# Side-chain replacements in a minibinder against a Nudix hydrolase domain

The target is a Nudix hydrolase domain-containing protein from Bacillales.

Target sequence: MTVNTAYFGAAGVCVNDEGKLLMVLQGTKEEHKKWSVPSGGKENGETFEECCIREFKEETGFDAKIIKRLFVKKEELEGIGRIEVHYFLVRIIGGTKTIQDPDELIYEIDWKDYEQLQTLDLSFPEDRSVLCEYINLYTTTRKKAVIHE

Starting binder, the first template: EIKRFVLRYEKGRVVALKYDEDDPDIILEEHTMKFSRTDDGGLRAEATSDGRTESYSVERYERDGRAFLRATSPDGEEAELEIVFR

Backbone model:
Amino acid sequence: MTVNTAYFGAAGVCVNDEGKLLMVLQGTKEEHKKWSVPSGGKENGETFEECCIREFKEETGFDAKIIKRLFVKKEELEGIGRIEVHYFLVRIIGGTKTIQDPDELIYEIDWKDYEQLQTLDLSFPEDRSVLCEYINLYTTTRKKAVIHE
Amino acid sequence: EIKRFVLRYEKGRVVALKYDEDDPDIILEEHTMKFSRTDDGGLRAEATSDGRTESYSVERYERDGRAFLRATSPDGEEAELEIVFR
């Protein structure tokens, strides 16, 4: 009988009115720090949405509202296990920018524009093209939504 | 004596953690792990702590419905890591 080991996590994608993506600079003390969207591992008994909101709050201090799931990233760590991370489009509904990371892995919180994202050193380089696509798409959709509000 | 670790996934990293026997909130050792395949299909791990990297041969096995890795150094020292992805 084969034991199926899997990691489940969630990430929050938040683009502001200026078309900038909320990102965190992360890494251990000895490593070169790299940028990612706020994310973390799912705990027992929480949904992927709840995980996203909790990790977003822990890493940025902001309260997030889930708008929709954007995509699910899956990776096989051959011989070890499987990784599944759900990426959600989120909106900030409160809170104050604050690093509250008990693991001391988060060093900076910043808003990055499309041009910066092209060259940023990313923790997950495979996310670059998809995140760039969503910045452009979200900005267009946001302009339409503001007109109708 | 064989060291026993828990292997977890954390913020894009695979980490091997050794907890204190009396207090599970205390981490005694933490190693960042990277895995690869050798030419013969075997599993290899590189463990990094305090800027030092060491390479191990790795064998996966299962016991009582739980998954483990046995890491063996070039000197023959062994460690057991339970795979606890959460």

All structures and binding effects here are computed predictions, not measurements.

## Mutant 1: Leu43 to Tyr and Ile83 to Leu

With binder Leu43 changed to Tyr and Ile83 to Leu, predicted binding is much weaker. In the template, Leu43 grazes target Glu78, Gly79 and Ile80, while Ile83 rests against target Thr5 and Ile80. The mutant cannot be placed reliably, and this pair alone does not separate the two effects.

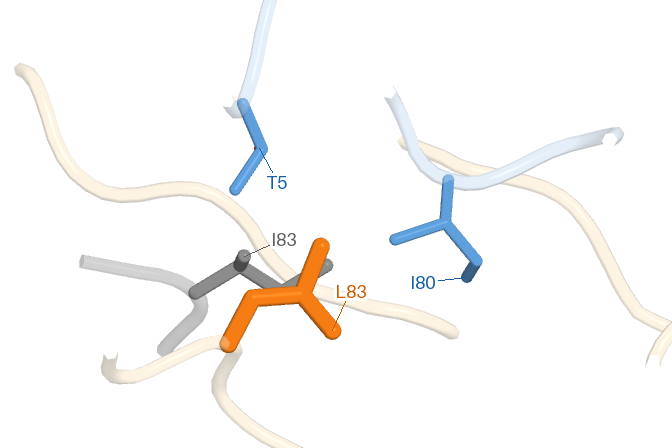
Binder Ile83 to Leu, with the old side chain gray, the new one orange, and target Thr5 and Ile80 blue. In every panel, a dashed line is a polar contact in that particular model; only those that persist from model to model count as bonds in the text.

## Mutant 2: Lys11 to Pro

Lys11 to Pro, in a binder loop, is predicted to diminish binding greatly. The lysine forms a salt bridge with target Glu59, and its backbone hydrogen-bonds to target Gln26. The mutant's placement is uncertain, but proline lacks both the charge and a backbone NH, so it may disrupt either interaction.

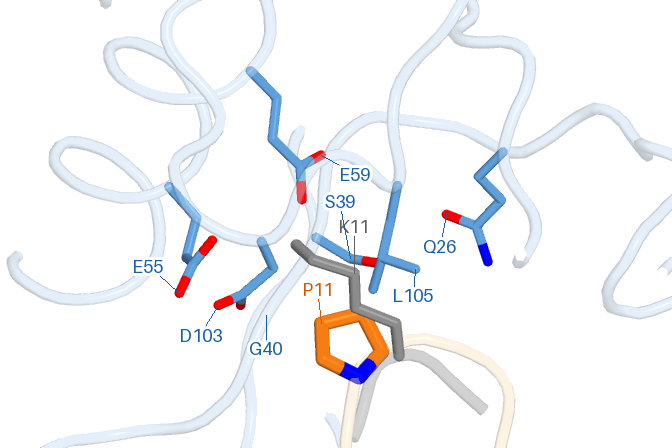
Lys11 to Pro, laid onto the template's pose, near target Gln26, Ser39 and Glu59.

## Mutant 3: Ile83 to Leu

Predicted affinity decreases sharply with binder Ile83 to Leu alone, so this replacement could account for the first mutant's loss. No dependable complex emerges. The two side chains are equal in size, which suggests that isoleucine's beta-branched shape matters, either to its own strand or to the fit against target Thr5 and Ile80.

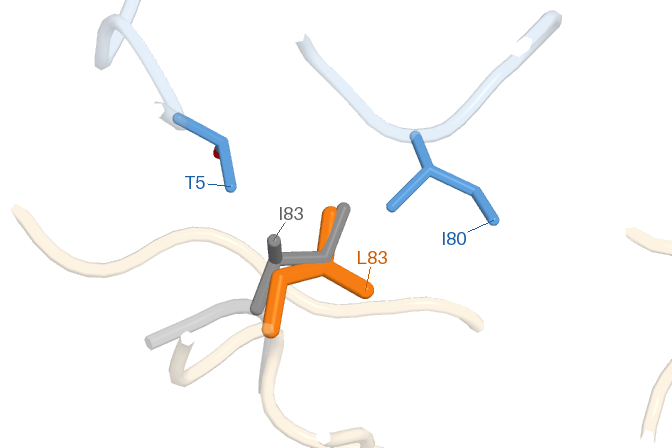
Binder Ile83 to Leu beside target Thr5 and Ile80.

## Mutant 4: Arg66 to Gln

The strand replacement Arg66 to Gln is expected to reduce affinity. Both residues only brush target Val3, and binder Phe85 even gains a contact with target Thr5. The contacts do not explain the loss.

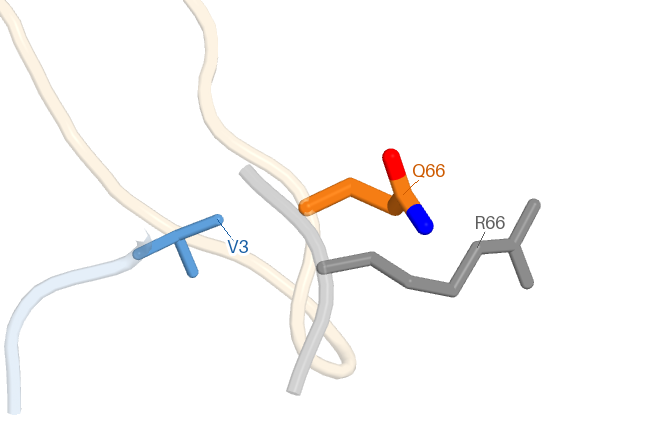
Arg66 to Gln near target Val3.

## Mutant 5: Arg86 to Tyr

With Arg86 to Tyr at the binder's C-terminus, predicted binding is far weaker. The arginine makes only glancing contact with target Ala6, Tyr7 and Lys42. A rigid aromatic ring may be hard to accommodate here, although the modelled complex is too uncertain to show this.

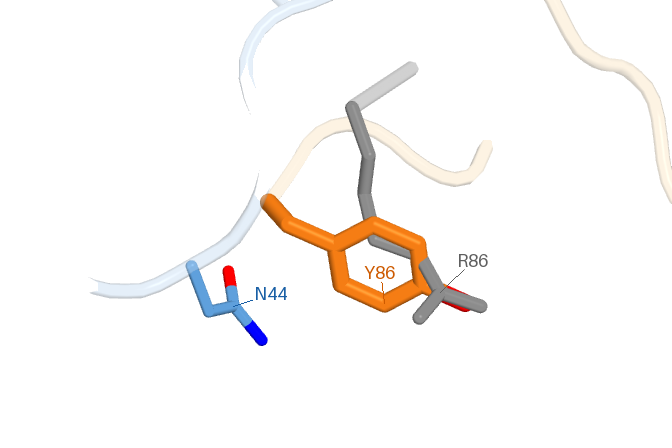
Arg86 to Tyr, laid onto the template's pose, with target Asn44.

## Mutant 6: Arg86 to Asn

Arg86 to Asn is predicted to boost binding. Where arginine is loosely engaged, asparagine settles against target Tyr7 and hydrogen-bonds to the backbone of target Phe8 and Lys42. A compact polar residue seems to suit this exposed backbone better than arginine or tyrosine. Elsewhere, binder Lys11 gains a hydrogen bond to the backbone of target Ser39, and binder Arg13 meets target Thr28. This mutant becomes the template.

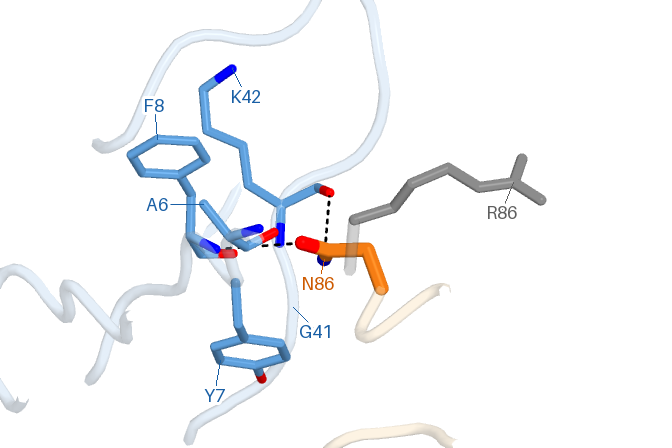
Arg86 to Asn among target Ala6, Tyr7, Phe8, Gly41 and Lys42.

## Mutant 7: Asp50 to Pro and Ile83 to Met

Together, binder Asp50 to Pro and Ile83 to Met are expected to reduce affinity severely, and the binder's position becomes unclear. Proline removes a negative charge near target Glu30 but may also break the loop's backbone hydrogen bond to that residue. Methionine, like leucine, lacks the beta branch of the isoleucine that meets target Thr5. Either replacement could be responsible.

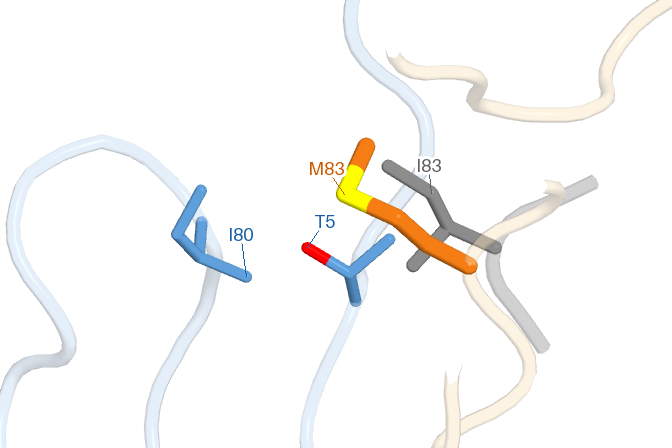
Binder Ile83 to Met with target Thr5 and Ile80.

## Mutant 8: Lys11 to Pro

When Lys11 to Pro is made on the Asn86 template, predicted affinity again decreases steeply. Proline lies against target Ser123 and Phe124, giving up lysine's hydrogen bonds to target Gln26 and Ser39 and its salt bridge to Glu59. Binder Asn86 also loses its bond to target Lys42, so the disturbance appears to spread beyond this loop.

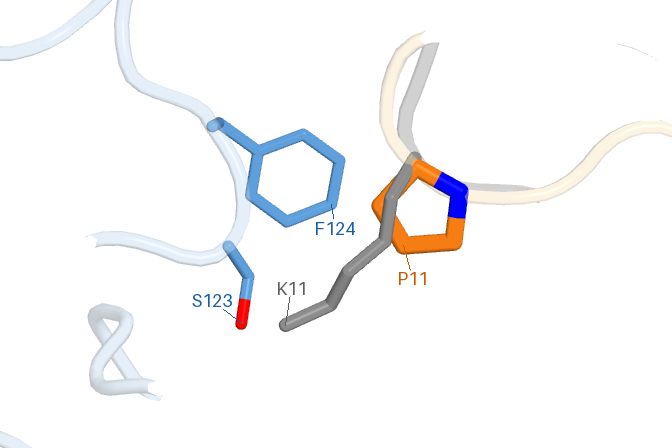
Lys11 to Pro, with the old binder laid onto the new pose, near target Ser123 and Phe124.

## Mutant 9: Leu7 to Gly

Leu7 to Gly makes predicted binding much weaker and leaves no trustworthy bound arrangement. The leucine only skims target Ile80, so direct contact explains little. Glycine is a poor strand former and may destabilize the binder's sheet.

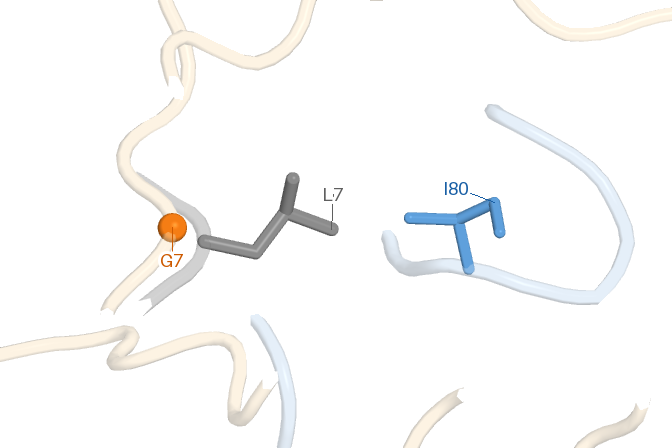
Leu7 to Gly, laid onto the template's pose, beside target Ile80.

## Mutant 10: Lys11 to Tyr

Lys11 to Tyr is predicted to diminish binding. The ring leans on target Gln26 and Leu105, but the hydrogen bonds to target Gln26 and Ser39 and the salt bridge to Glu59 disappear. Nonpolar contact apparently cannot make up for this polar network.

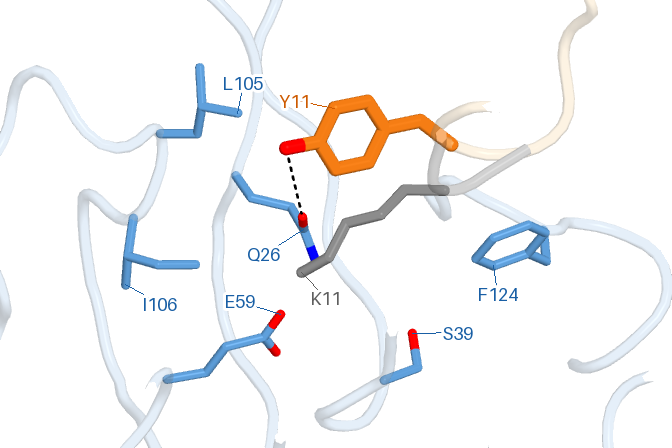
Lys11 to Tyr among target Gln26, Ser39, Glu59 and Leu105.

## Mutant 11: Glu10 to Arg

Predicted affinity is essentially unchanged by Glu10 to Arg. This strand glutamate has no steady partner on the target, and arginine only just reaches target Asp103, without forming a salt bridge. The template stays.

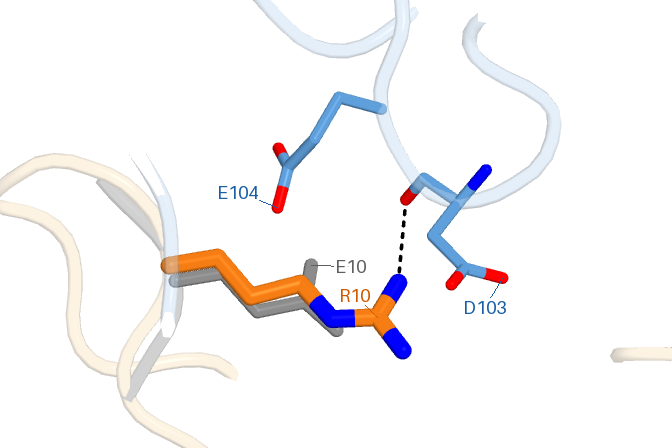
Glu10 to Arg near target Asp103 and Glu104.

## Mutant 12: Ser49 to Lys

Ser49 to Lys leaves predicted binding about the same and is not kept. Neither side chain at this strand position contacts the target consistently, which probably explains the indifference.

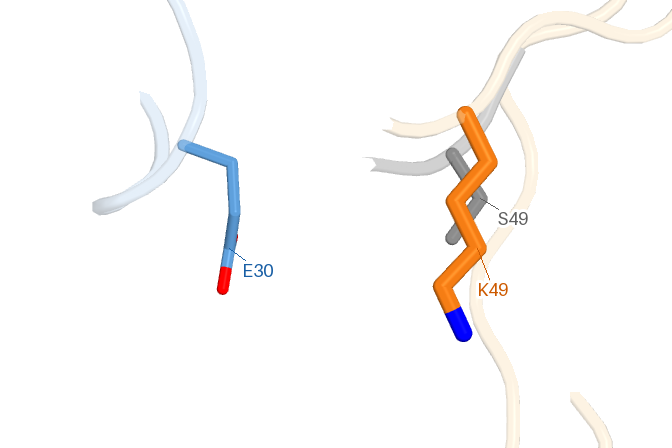
Ser49 to Lys with target Glu30.

## Mutant 13: Tyr9 to Phe and Arg66 to Gln

Combining Tyr9 to Phe with Arg66 to Gln is expected to reduce affinity greatly. In the template, Tyr9 projects from the first strand onto target Tyr7 and target Ile83; the mutant's contacts cannot be read with confidence. Arg66 to Gln alone costs less on the starting design, hinting that the tyrosine hydroxyl matters, but Tyr9 to Phe is not isolated.

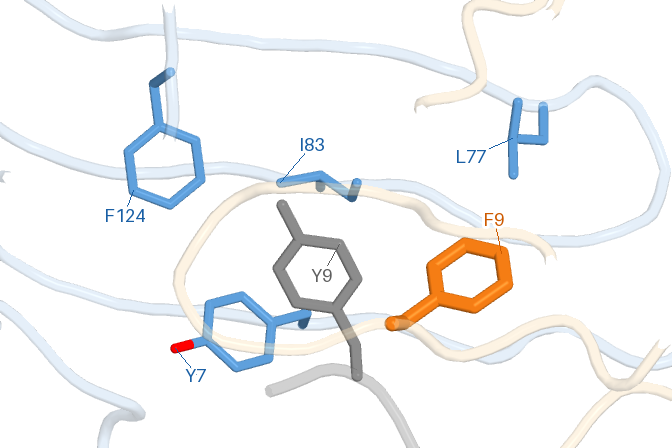
Tyr9 to Phe among the target's Tyr7, Leu77, Ile83 and Phe124.

## Mutant 14: Phe85 to Leu

With Phe85 to Leu in the binder's tail, predicted binding is stronger. Leucine keeps the contacts with target Ala6, Tyr7 and Ile80, gives up Leu77 and Gly81, and adds Thr5. Binder Leu7 and Leu43 now press on target Ile80 and Gly79 respectively, and binder Arg37 gains a salt bridge to target Glu78. The smaller hydrophobic residue may let the sheet sit closer. Leu85 joins the template.

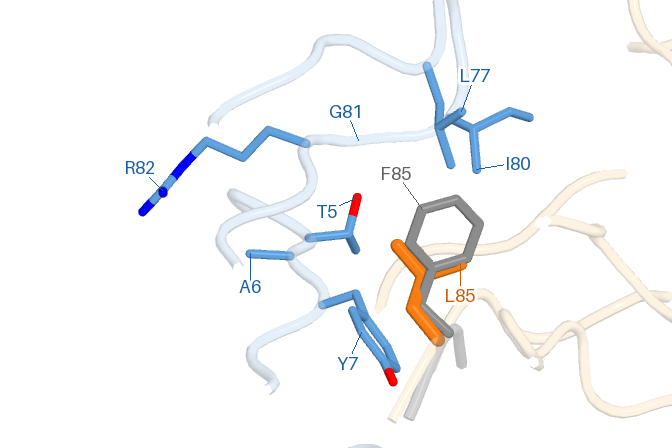
Phe85 to Leu among target Thr5, Ala6, Tyr7, Leu77, Ile80 and Gly81.

## Mutant 15: Glu10 to Arg and Glu30 to Arg

The binder replacements Glu10 to Arg and Glu30 to Arg are together expected to enhance affinity. In the current template, Glu10 touches target Leu105 and lies near the like charge of target Asp103, while binder Glu30 grazes target Thr28. Both arginines make light contact with Asp103, suggesting a better charge match.

Binder Lys11 gains contacts with target Ser39 and Leu105, and binder Arg13 takes over a hydrogen bond to target Gln26, although the salt bridge from binder Arg37 is lost. Glu10 to Arg alone makes little difference on an earlier template, but neither replacement is isolated on this one. Both are carried forward.

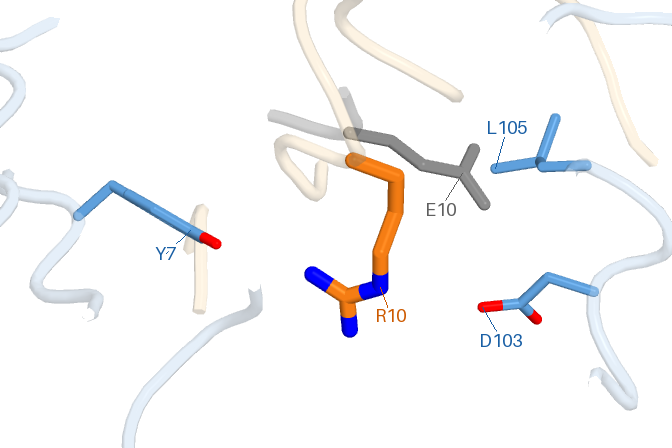
Glu10 to Arg near target Tyr7, Asp103 and Leu105.

## Mutant 16: Lys11 to Glu and Arg60 to Gln

With Lys11 to Glu and Arg60 to Gln, predicted affinity decreases sharply. Glutamate loses lysine's polar network and would likely be repelled by target Glu59. The shorter glutamine touches target Met1 in place of arginine's hydrogen bonds to the backbone of target Val3, Gly79 and Ile80. New contacts with target Leu77 and Glu78 do not compensate, and each replacement's share of the loss is unknown.

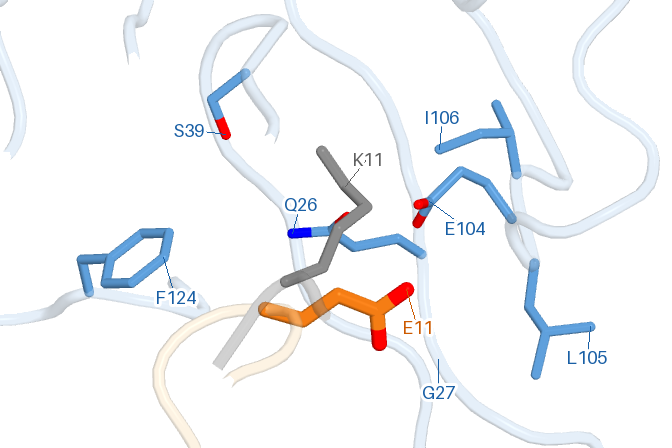
Lys11 to Glu among target Gln26, Gly27, Ser39, Leu105 and Phe124.

## Mutant 17: Phe35 to Tyr

Phe35 to Tyr, on the third strand, is predicted to diminish binding. The ring keeps its contact with target Ile80 and adds Leu77, while binder Arg13 loses target Thr28. That contact also disappears in neutral mutants, so a likelier cost is placing a hydroxyl beside nonpolar side chains. The template is retained.

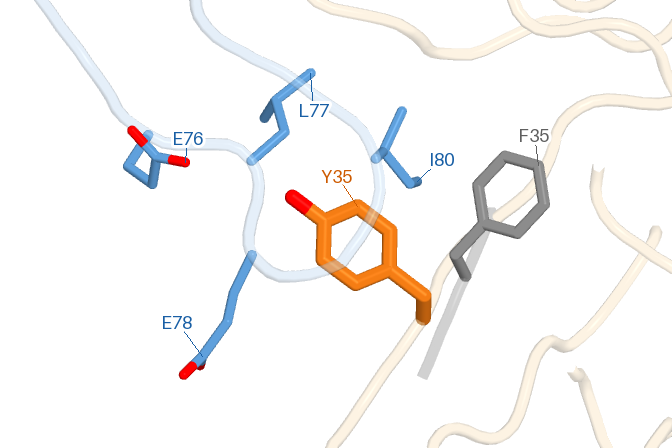
Phe35 to Tyr beside target Glu76, Leu77, Glu78 and Ile80.

## The final design

The best design is mutant 15, which carries Glu10 to Arg, Glu30 to Arg, Phe85 to Leu and Arg86 to Asn. Its predicted binding is much stronger than the starting binder's, and its interface is modelled with confidence.

Final sequence: EIKRFVLRYRKGRVVALKYDEDDPDIILERHTMKFSRTDDGGLRAEATSDGRTESYSVERYERDGRAFLRATSPDGEEAELEIVLN

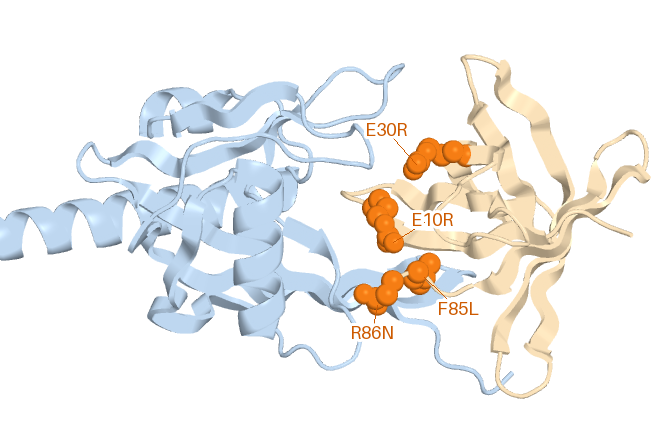
The final complex, with the target pale blue, the binder pale orange and the side chains that differ from the start as orange spheres.

## What this target wants from a binder

The predictions favor closely fitted hydrophobic side chains against target Thr5, Tyr7, Leu77 and Ile80, supplied by binder Tyr9, Phe35, Ile83 and Leu85. Shape appears to matter: isoleucine is preferred to leucine at 83, and leucine to phenylalanine at 85.

Around this patch they favor specific polar partners. Binder Lys11 links target Gln26, Ser39 and Glu59, and the small Asn86 bonds to exposed target backbone. Binder Arg60 and Glu62 also bond to that backbone, and Arg13 pairs with target Glu31, though none of these three is tested alone. Near target Asp103, a pair of arginines at binder positions 10 and 30 is preferred to a pair of glutamates.

Within the binder, the predictions argue against giving up Lys11, placing tyrosine at 35 or 86, or introducing glycine at 7 or glutamine at 66, even though those last two positions make little contact with the target.